The target was a bacterial dTDP-4-dehydrorhamnose 3,5-epimerase, an enzyme of rhamnose biosynthesis. The site lay mostly in its C-terminal helices and loops, where a hydrophobic patch adjoined charged side chains and exposed backbone.

Target sequence: MKFEELSLSGAYLIHFDPFQDHRGSFSRIFCQEAFKREGLEHHFSQVNISFNKSKNTLRGLHFQISPYEEVKLISCTKGSVFDVIVDLRKDSKTYGKWQSVELSQKCSQALYVPKNFAHGFKTREDESELLYLISSPYIQNAAAGIYWRDPTLKIEWPDGPPILSSRDSELPKFTEVF

The starting binder was an antibody Fv: VH: QVQLQQSDAELVKPGASVKISCKASGYTLFALTDHWAKQKPEQGLEWIGYIIAWPGYTKYNEKFKGKATLTADKSSSTAYMQLNSLTSEDSAVYFCKRQELQHWGQGTTLTVSS VL: DIQMTQSPASLSVSVGETVTITCRASENIDEEVAWYQQKQGKSPQLLVYAASQLADGVPSRFSGSGSGTQYSLKINSLQSEDFGSYYCQHYYTSLRTFGGGTRLEIK

Computed backbone of the complex, before any changes:
């Protein structure tokens, strides 16, 4: 298991090493001792699946406010996504900067998103599926977001009209919250 | 399901102030955006402004600056709109809407009469 | 401010007819427009967002379209429950301007 820090400090691309044989593969996406050794969050209270019927499904950008900030470990179990993170830490050198990662079934990679980042994705294939490990023991009441097409962030999403929820279509602008 | 409950109808005199509440029942939501709209009888909707409870950001339609003041209490999931220096032109139904939930309150009728 | 000019102001039609309501923005709003239905004595309800995406539970006889400054709401095969008022609203800027509304009445 190899930990690659991204340009947004504290976010990681994690490369796992699937065991393969004639029946298929076995992949360890999370190892508590490995994460602890790297100084990362290693207690995750929720595991969630996001299934996305159609290509161009866009979810985000989402985060939770204090005291319910989330660490997320995200892998793509089917299909592929254009995954976006945004640094919301006001004292960070990369405050208000974004970065993308392509996550796919084939990539043997997971994305570690630290607290105080916004997260979203746009699906690249029909029936794309994400698996989330989330650190917050209480997530219901602190949900917030930033508009996916924010004029300050200027995220370079892949072409194609996005399929949005009504909630995500009217999320606040970055400058209205930060 | 979330229900938005607005405060009861108000009958007030010109020059007074009124404070209309909008409370979400069934759960607490700390990161909420609450919009307010005005509708006179048999007339269209007019947007007043919104408040984002965290961090307390407000935006007003210029027409309502000085007339309306928006506040929120995150611990009770309640948004408030105060209307000042009331005149007969302020007689209307006032709606709240929680943007993230796409839910509207039932409306609060304000009647300003001498 | 961005002005939203909605037409017609009222329309008298029969059940089963097809209706088109238009909304013109004074400048490009990049499909950041919603359509609301308001039945008499009730709160508005969302029909369409992002110009063309149906809200959950909205019948497929409703459709939204448009780009730039020109947007439309279409109701195919009008039903008795569709009578009421309809409003467009942009959310392109921090300001949230409604159109003037369209009253849809039974003929």
């Amino acid at each position: 298991m190899k930990f690659e820090e991204l340009s947004l400090s504290g976010a990681y691309l994690i490369h796992f090493d699937p065991f393969q044989d004639h029946r298929g593969s076995f992949s360890r996406i999370f190892c508590q001792e490995a994460f602890k050794r790297e100084g990362l969050e290693h207690h995750f209270s929720q595991v969630n699946i996001s299934f996305n019927k159609s290509k161009n499904t866009l979810r985000g950008l989402h985060f939770q406010i204090s005291p319910y900030e989330e660490v997320k470990l995200i892998s793509c179990t089917k299909g592929s996504v254009f995954d976006v993170i945004v640094d919301l830490r006001k004292d960070s050198k990369t405050y208000g900067k974004w970065q993308s990662v392509e996550l796919s079934q084939k990539c043997s990679q997971a994305l570690y998103v630290p607290k105080n980042f916004a997260h979203g994705f746009k699906t690249r294939e029909d029936e794309s599926e994400l698996l989330y490990l989330i650190s917050s023991p209480y997530i219901q009441n602190a949900a917030a977001g930033i508009y996916w097409r924010d004029p300050t962030l200027k995220i370079e999403w892949p072409d194609g009209p996005p399929i949005l929820s009504s909630r995500d279509s009217e999320l606040p602008k970055f400058t209205e919250v930060f | 399901q979330v229900q938005l409950q607005q405060s009861d109808a108000e009958l007030v005199k010109p020059g007074a102030s009124v404070k209309i509440s909008c409370k979400a029942s069934g759960y607490t939501l700390f990161a909420l955006t609450d919009h307010w709209a005005k509708q006179k009888p048999e007339q269209g909707l007019e947007w007043i402004g919104y408040i984002i409870a965290w961090p307390g950001y407000t935006k007003y339609n210029e027409k309502f600056k000085g007339k309306a003041t928006l506040t929120a209490d995150k611990s009770s999931s309640t948004a408030y709109m105060q209307l000042n220096s009331l005149t007969s032109e302020d007689s209307a139904v006032y709606f709240c809407k929680r943007q993230e939930l796409q839910h509207w309150g039932q409306g609060t009728t304000l009647t300003v009469s001498s | 401010d961005i002005q939203m000019t909605q037409s017609p102001a009222s329309l008298s039609v029969s059940v089963g007819e097809t209706v088109t309501i238009t909304c013109r923005a004074s400048e490009n709003i990049d499909e950041e427009v919603a359509w609301y239905q308001q039945k008499q004595g009730k709160s508005p309800q969302l029909l369409v967002y992002a110009a063309s995406q149906l809200a959950d539970g909205v019948p497929s006889r409703f459709s939204g379209s448009g780009s730039g400054t020109q947007y439309s709401l279409k109701i195919n095969s009008l039903q008795s429950e569709d009578f009421g008022s309809y409003y467009c609203q942009h959310y392109y800027t921090s300001l949230r301007t409604f159109g003037g509304g369209t009253r849809l009445e039974i003929k």

All structures and binding effects here were computed, not measured, and may be mistaken. Numbering runs sequentially along each chain; binder residues carry VH or VL, and unprefixed residues are the target's.

The first round changed E to G at VH position 100, in CDR-H3, for a predicted gain. The glutamate had rested against R167, whereas glycine only grazed S166, R167 and E170. VH Q99 moved its hydrogen bond from the backbone of E170 to that of R167 and reached L171, while VL Y91 left E170. Removing an acid near E170 may have eased repulsion, or glycine may have let the loop settle. This design became the incumbent.

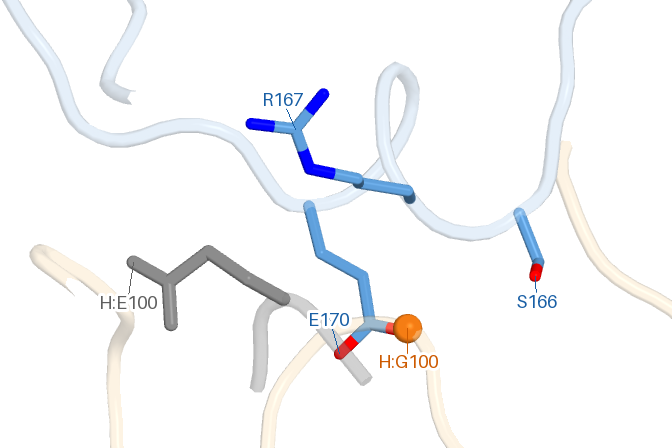
E to G at VH 100 beside S166, R167 and E170, with the old side chain gray, the new orange and target residues blue. These views use one predicted model apiece and draw its polar contacts as dashes; some don't hold up in repeat predictions, and the text doesn't count them.

Changing I to V at VH position 52, in CDR-H2, left predicted binding about the same. Valine kept the contact with P172 and gave up the one with E176, which apparently mattered little. The incumbent stayed.

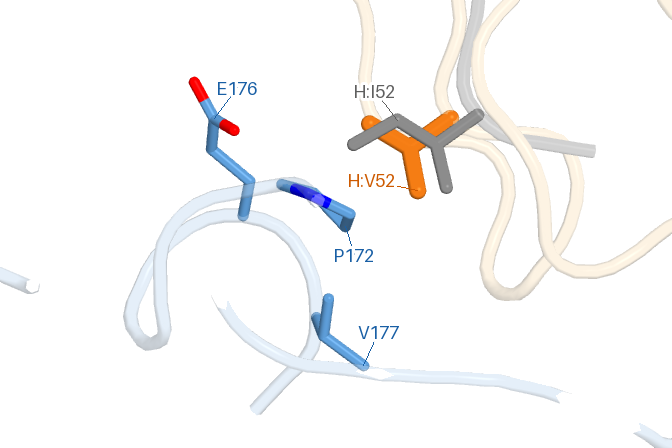
I to V at VH 52, with P172, E176 and V177.

Next came F to Y at VH position 30, A to W at VH 31 and Y to I at VL 49, together a large predicted loss. In CDR-H1, VH Y30 lost touch with N141, although VH W31 bonded to its backbone and lay against A143 and A144. The framework residue VL Y49 had covered L164, S165, S166 and S169, hydrogen bonding to the backbone of L164 and S166. Isoleucine, lacking both ring and hydroxyl, reached only S169. That was a plausible cause, though not an isolated one, and nothing was kept.

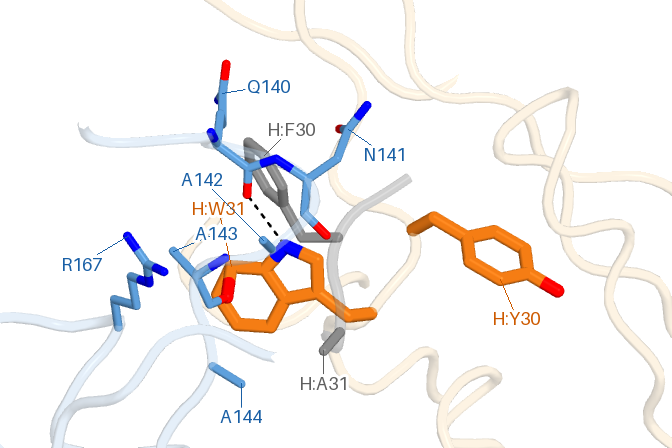
A to W at VH 31 and F to Y at VH 30, with N141, A143 and A144.

With Y to R at VH position 27, T to D at VH 28 and Y to N at VH 50, the design was predicted to bind more weakly and was dropped. The contacts of VH 27 with Q140 and VH 28 with N141 faded. VH Y50 had leaned on E176 and hydrogen bonded to it, and asparagine seemed too short to do either. VH Q99 and VL Y49 also lost bonds to target backbone, so the cost may have been distributed.

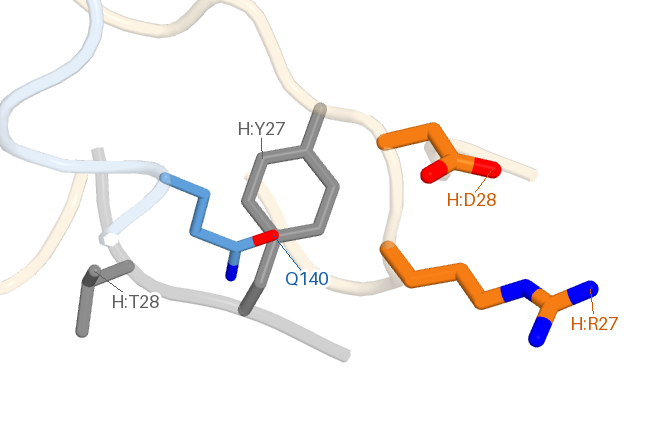
T to D at VH 28 and Y to R at VH 27 near Q140, with the old binder laid onto the new pose.

The fifth round combined Y to I at VH position 50, D to A at VL 30 and Y to W at VL 49, and was expected to give a much weaker binder. VH I50 let go of E176, and VL A30 kept its backbone bond to R149 but not the salt bridge. VL W49 covered the same surface as tyrosine without bonding to L164 or S166. A new salt bridge from VL E31 to R149 apparently could not offset these polar losses, and the incumbent stood.

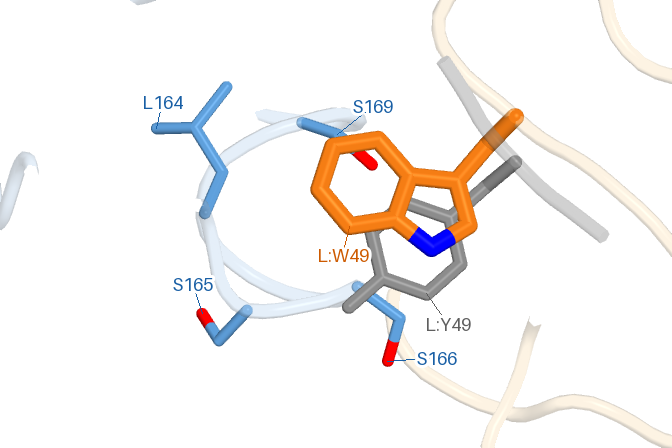
Y to W at VL 49, with L164, S165, S166 and S169.

Changing L to S at VH position 29, L to D at VH 32 and Y to F at VH 57 gave a design predicted to bind more tightly. Both CDR-H1 leucines had scarcely reached the target. Now VH S29 hydrogen bonded to the backbone of N141 and A143, and VH D32 formed a salt bridge with R167. The loop's own backbone gained bonds to Q140 and N141, while VH F57 lay against E176 as tyrosine had. Matching polar groups to a polar surface probably helped, though no single change could be credited. All three entered the new incumbent.

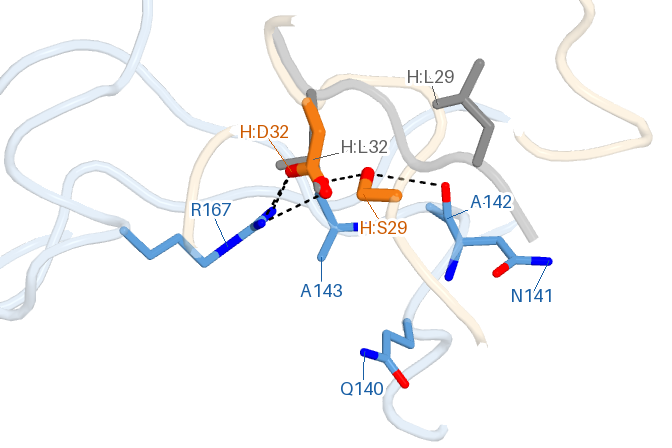
L to S at VH 29 and L to D at VH 32 near N141, A143 and R167, with the old binder laid onto the new pose.

The seventh round tried W to Y at VH position 54, P to S at VH 55 and Q to L at VL 53, with a predicted loss. VH W54 had spanned the hydrophobic patch of F63, I65 and V177; the smaller tyrosine picked up A144 but missed F63. VH S55 traded contact with V177 for a bond to the E176 backbone, and in CDR-L2 leucine could not reproduce glutamine's bond to the L164 backbone. Any of these could have contributed, and none was retained.

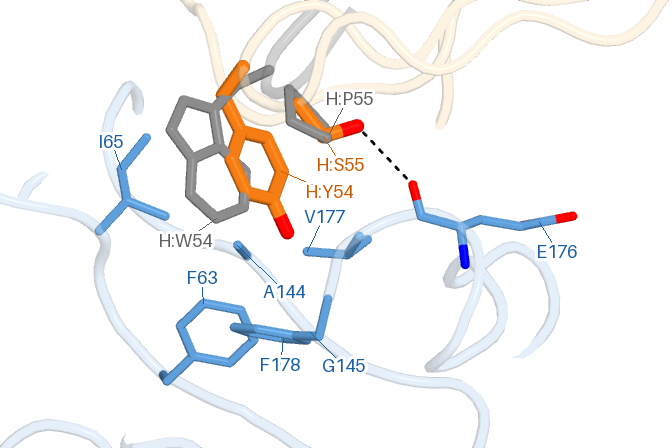
W to Y at VH 54 and P to S at VH 55, with F63, I65, E176 and V177.

F to E at VH position 30, W to Y at VH 54 and V to L at VL 33 were together expected to make a weaker binder. VH E30 preserved the backbone bond to N141, and VL 33 made no lasting target contact before or after. VH Y54 held only I65, and VL E32 lost its salt bridge with R149. Poorer coverage of the hydrophobic patch was again a suspect. The incumbent remained.

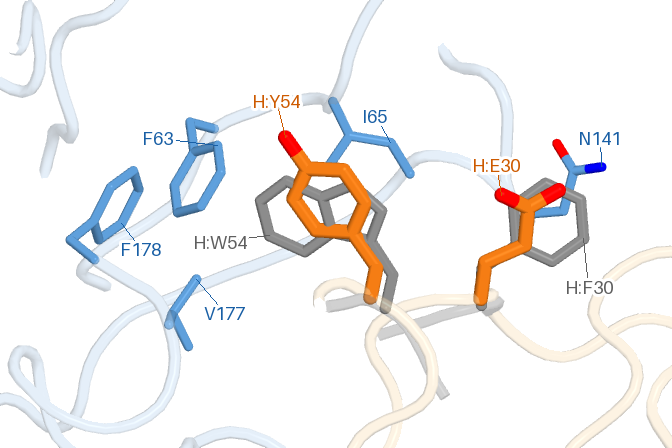
W to Y at VH 54 and F to E at VH 30, with F63, I65, N141 and V177.

The ninth round, S to T at VH position 29, P to I at VH 55 and K to N at VH 97, brought a large predicted loss. Threonine kept a hydroxyl yet lost the bonds to N141 and A143, perhaps because its methyl group hindered the approach. VH I55 still met V177, but neutral VH N97 gave up lysine's salt bridge with E170. The missing polar links seemed the likeliest explanation, and the set was discarded.

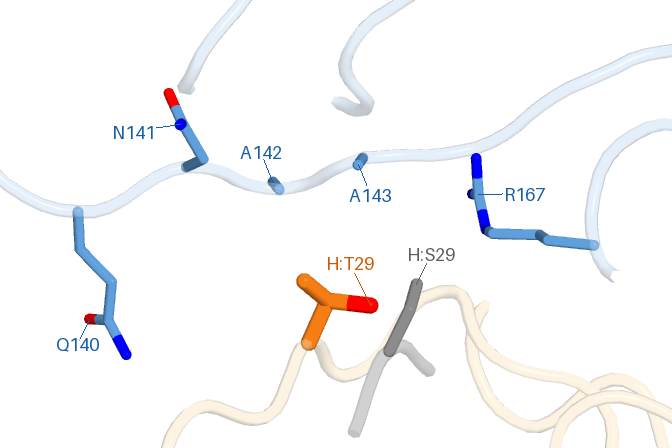
S to T at VH 29, with N141, A142 and A143.

After T to G at VH position 28, W to M at VH 54 and Y to S at VL 49, the Fv was predicted to bind far more weakly. It could not be placed reliably on the target, so there were no new contacts to interpret. Removing aromatic residues from both the hydrophobic patch and the L164 segment may have been too much. The incumbent was unchanged.

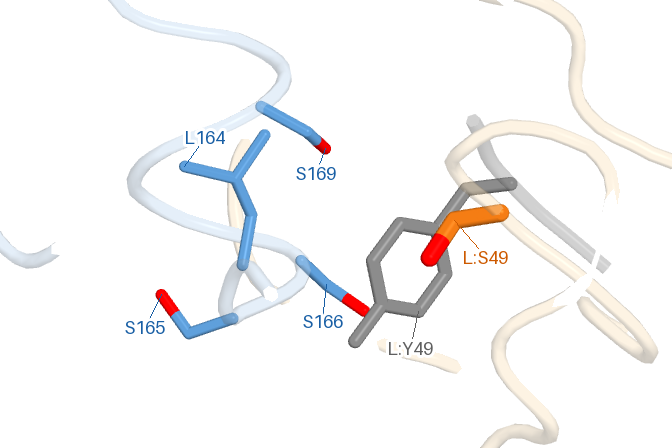
Y to S at VL 49, with L164, S165, S166 and S169.

P to S at VH position 55, now alone, produced a predicted loss. Serine still touched V177 and added a bond to the E176 backbone, while VH Y27 lost its backbone bond to Q140. The contacts did not clearly explain the result; proline's rigidity may have helped shape CDR-H2. Proline stayed.

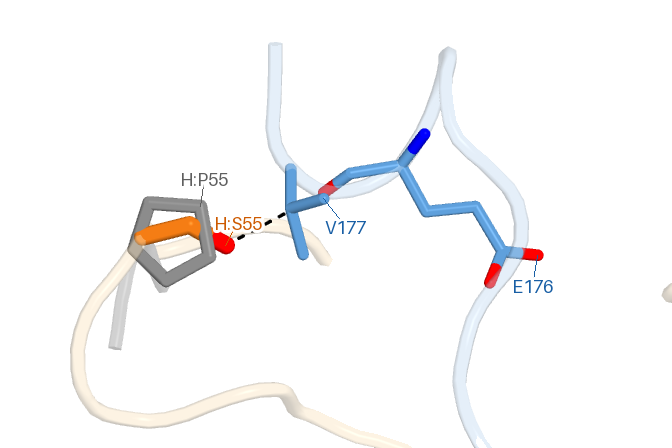
P to S at VH 55, with E176 and V177.

Q to W at VL position 53 was expected to yield a much weaker binder. Tryptophan contacted P162 and I163 and bonded to the P162 backbone, but abandoned L164. Farther away, VL D30 lost its salt bridge with R149 and VH Q99 its bond to R167, suggesting that the bulky ring disturbed how the whole Fv sat. Glutamine was kept.

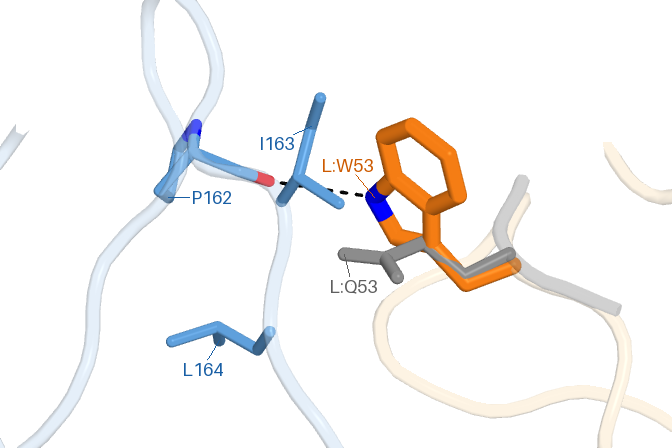
Q to W at VL 53, with P162, I163 and L164.

The next design carried A to M at VH position 31, P to R at VH 55 and G to T at VH 100, and was predicted to bind more weakly. Methionine extended beyond A144 to F63 and V177, but arginine left V177 and brought positive charge close to K90. Threonine met R167 while losing glycine's backbone bond to E170. Repulsion and altered loop geometry may have outweighed the added contact, and the incumbent held.

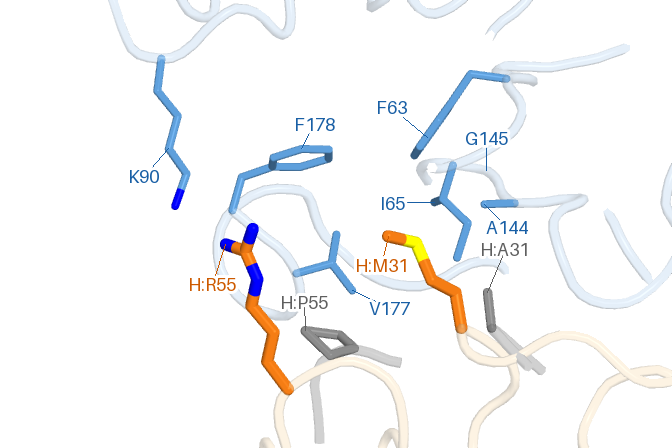
A to M at VH 31 and P to R at VH 55, with F63, K90, A144 and V177.

Combining T to Q at VH position 28, A to W at VH 31 and W to Y at VH 54 led to a large predicted loss. VH 28 remained peripheral. VH W31 spread across the hydrophobic patch and bonded to the G145 backbone, but VH Y54 retained only I65, and the salt bridge from VL E32 to R149 disappeared. The new tryptophan may have competed with its neighbours for room. These changes were also set aside.

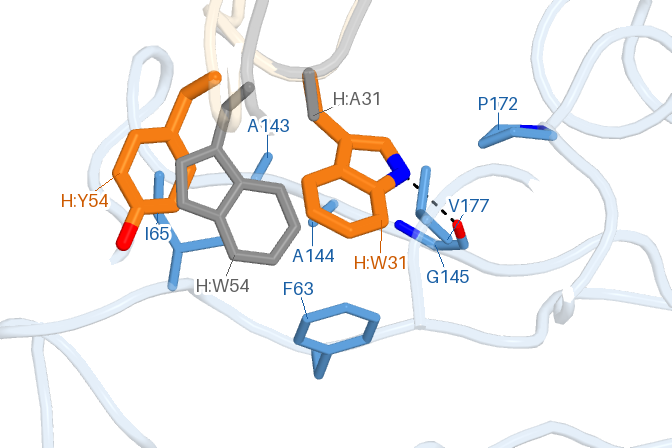
A to W at VH 31 and W to Y at VH 54, with F63, I65, G145 and V177.

F to E at VH position 30, by itself, made no appreciable difference to predicted binding and was not adopted. Glutamate lost I65 but kept the backbone pairing with N141 and added a hydrogen bond to that residue. This suggested that the eighth round's predicted loss came from its other changes, or from the combination.

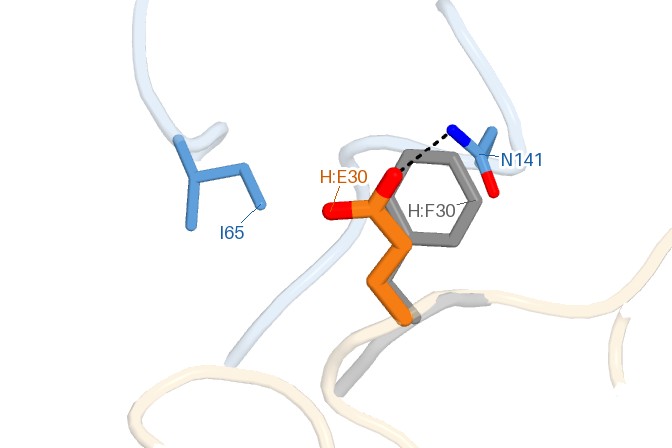
F to E at VH 30, with I65 and N141.

The best design overall was the incumbent from the sixth round, carrying VH S29, VH D32, VH F57 and VH G100. It had a confidently modelled interface and was predicted to bind more tightly than the start.

Final sequence: VH: QVQLQQSDAELVKPGASVKISCKASGYTSFADTDHWAKQKPEQGLEWIGYIIAWPGFTKYNEKFKGKATLTADKSSSTAYMQLNSLTSEDSAVYFCKRQGLQHWGQGTTLTVSS VL: DIQMTQSPASLSVSVGETVTITCRASENIDEEVAWYQQKQGKSPQLLVYAASQLADGVPSRFSGSGSGTQYSLKINSLQSEDFGSYYCQHYYTSLRTFGGGTRLEIK

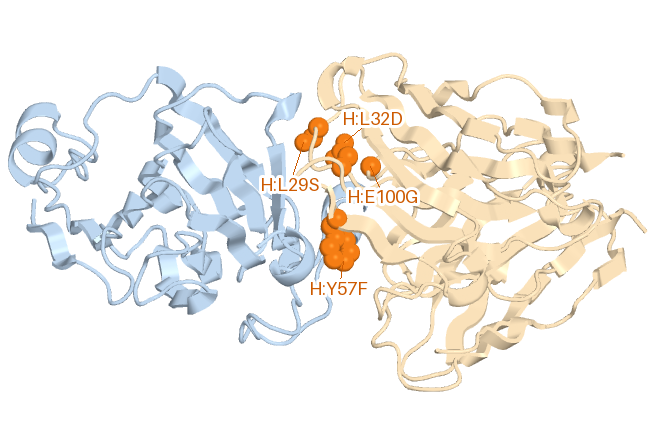
The final complex, with the target pale blue, the binder pale orange and side chains that differ from the start as orange spheres.

Taken together, the predictions favored tryptophan at VH 54 over F63, I65 and V177, with proline beside it at VH 55. Exposed target backbone was best matched by serine at VH 29, glutamine at VH 99, tyrosine at VL 49 and glutamine at VL 53, with glycine at VH 100. The favored charge pairs were VH D32 with R167, VH K97 with E170, and VL D30 and VL E32 with R149, while VH Y50 hydrogen bonded to E176. Glutamate at VH 30 and valine at VH 52 were tolerated. The clearest things to avoid were serine at VH 55 and tryptophan at VL 53. On the less certain evidence of combined changes, the predictions also disfavored bulk at VH 31, positive charge near K90, and replacing VH Y50, VH W54 or VL Y49.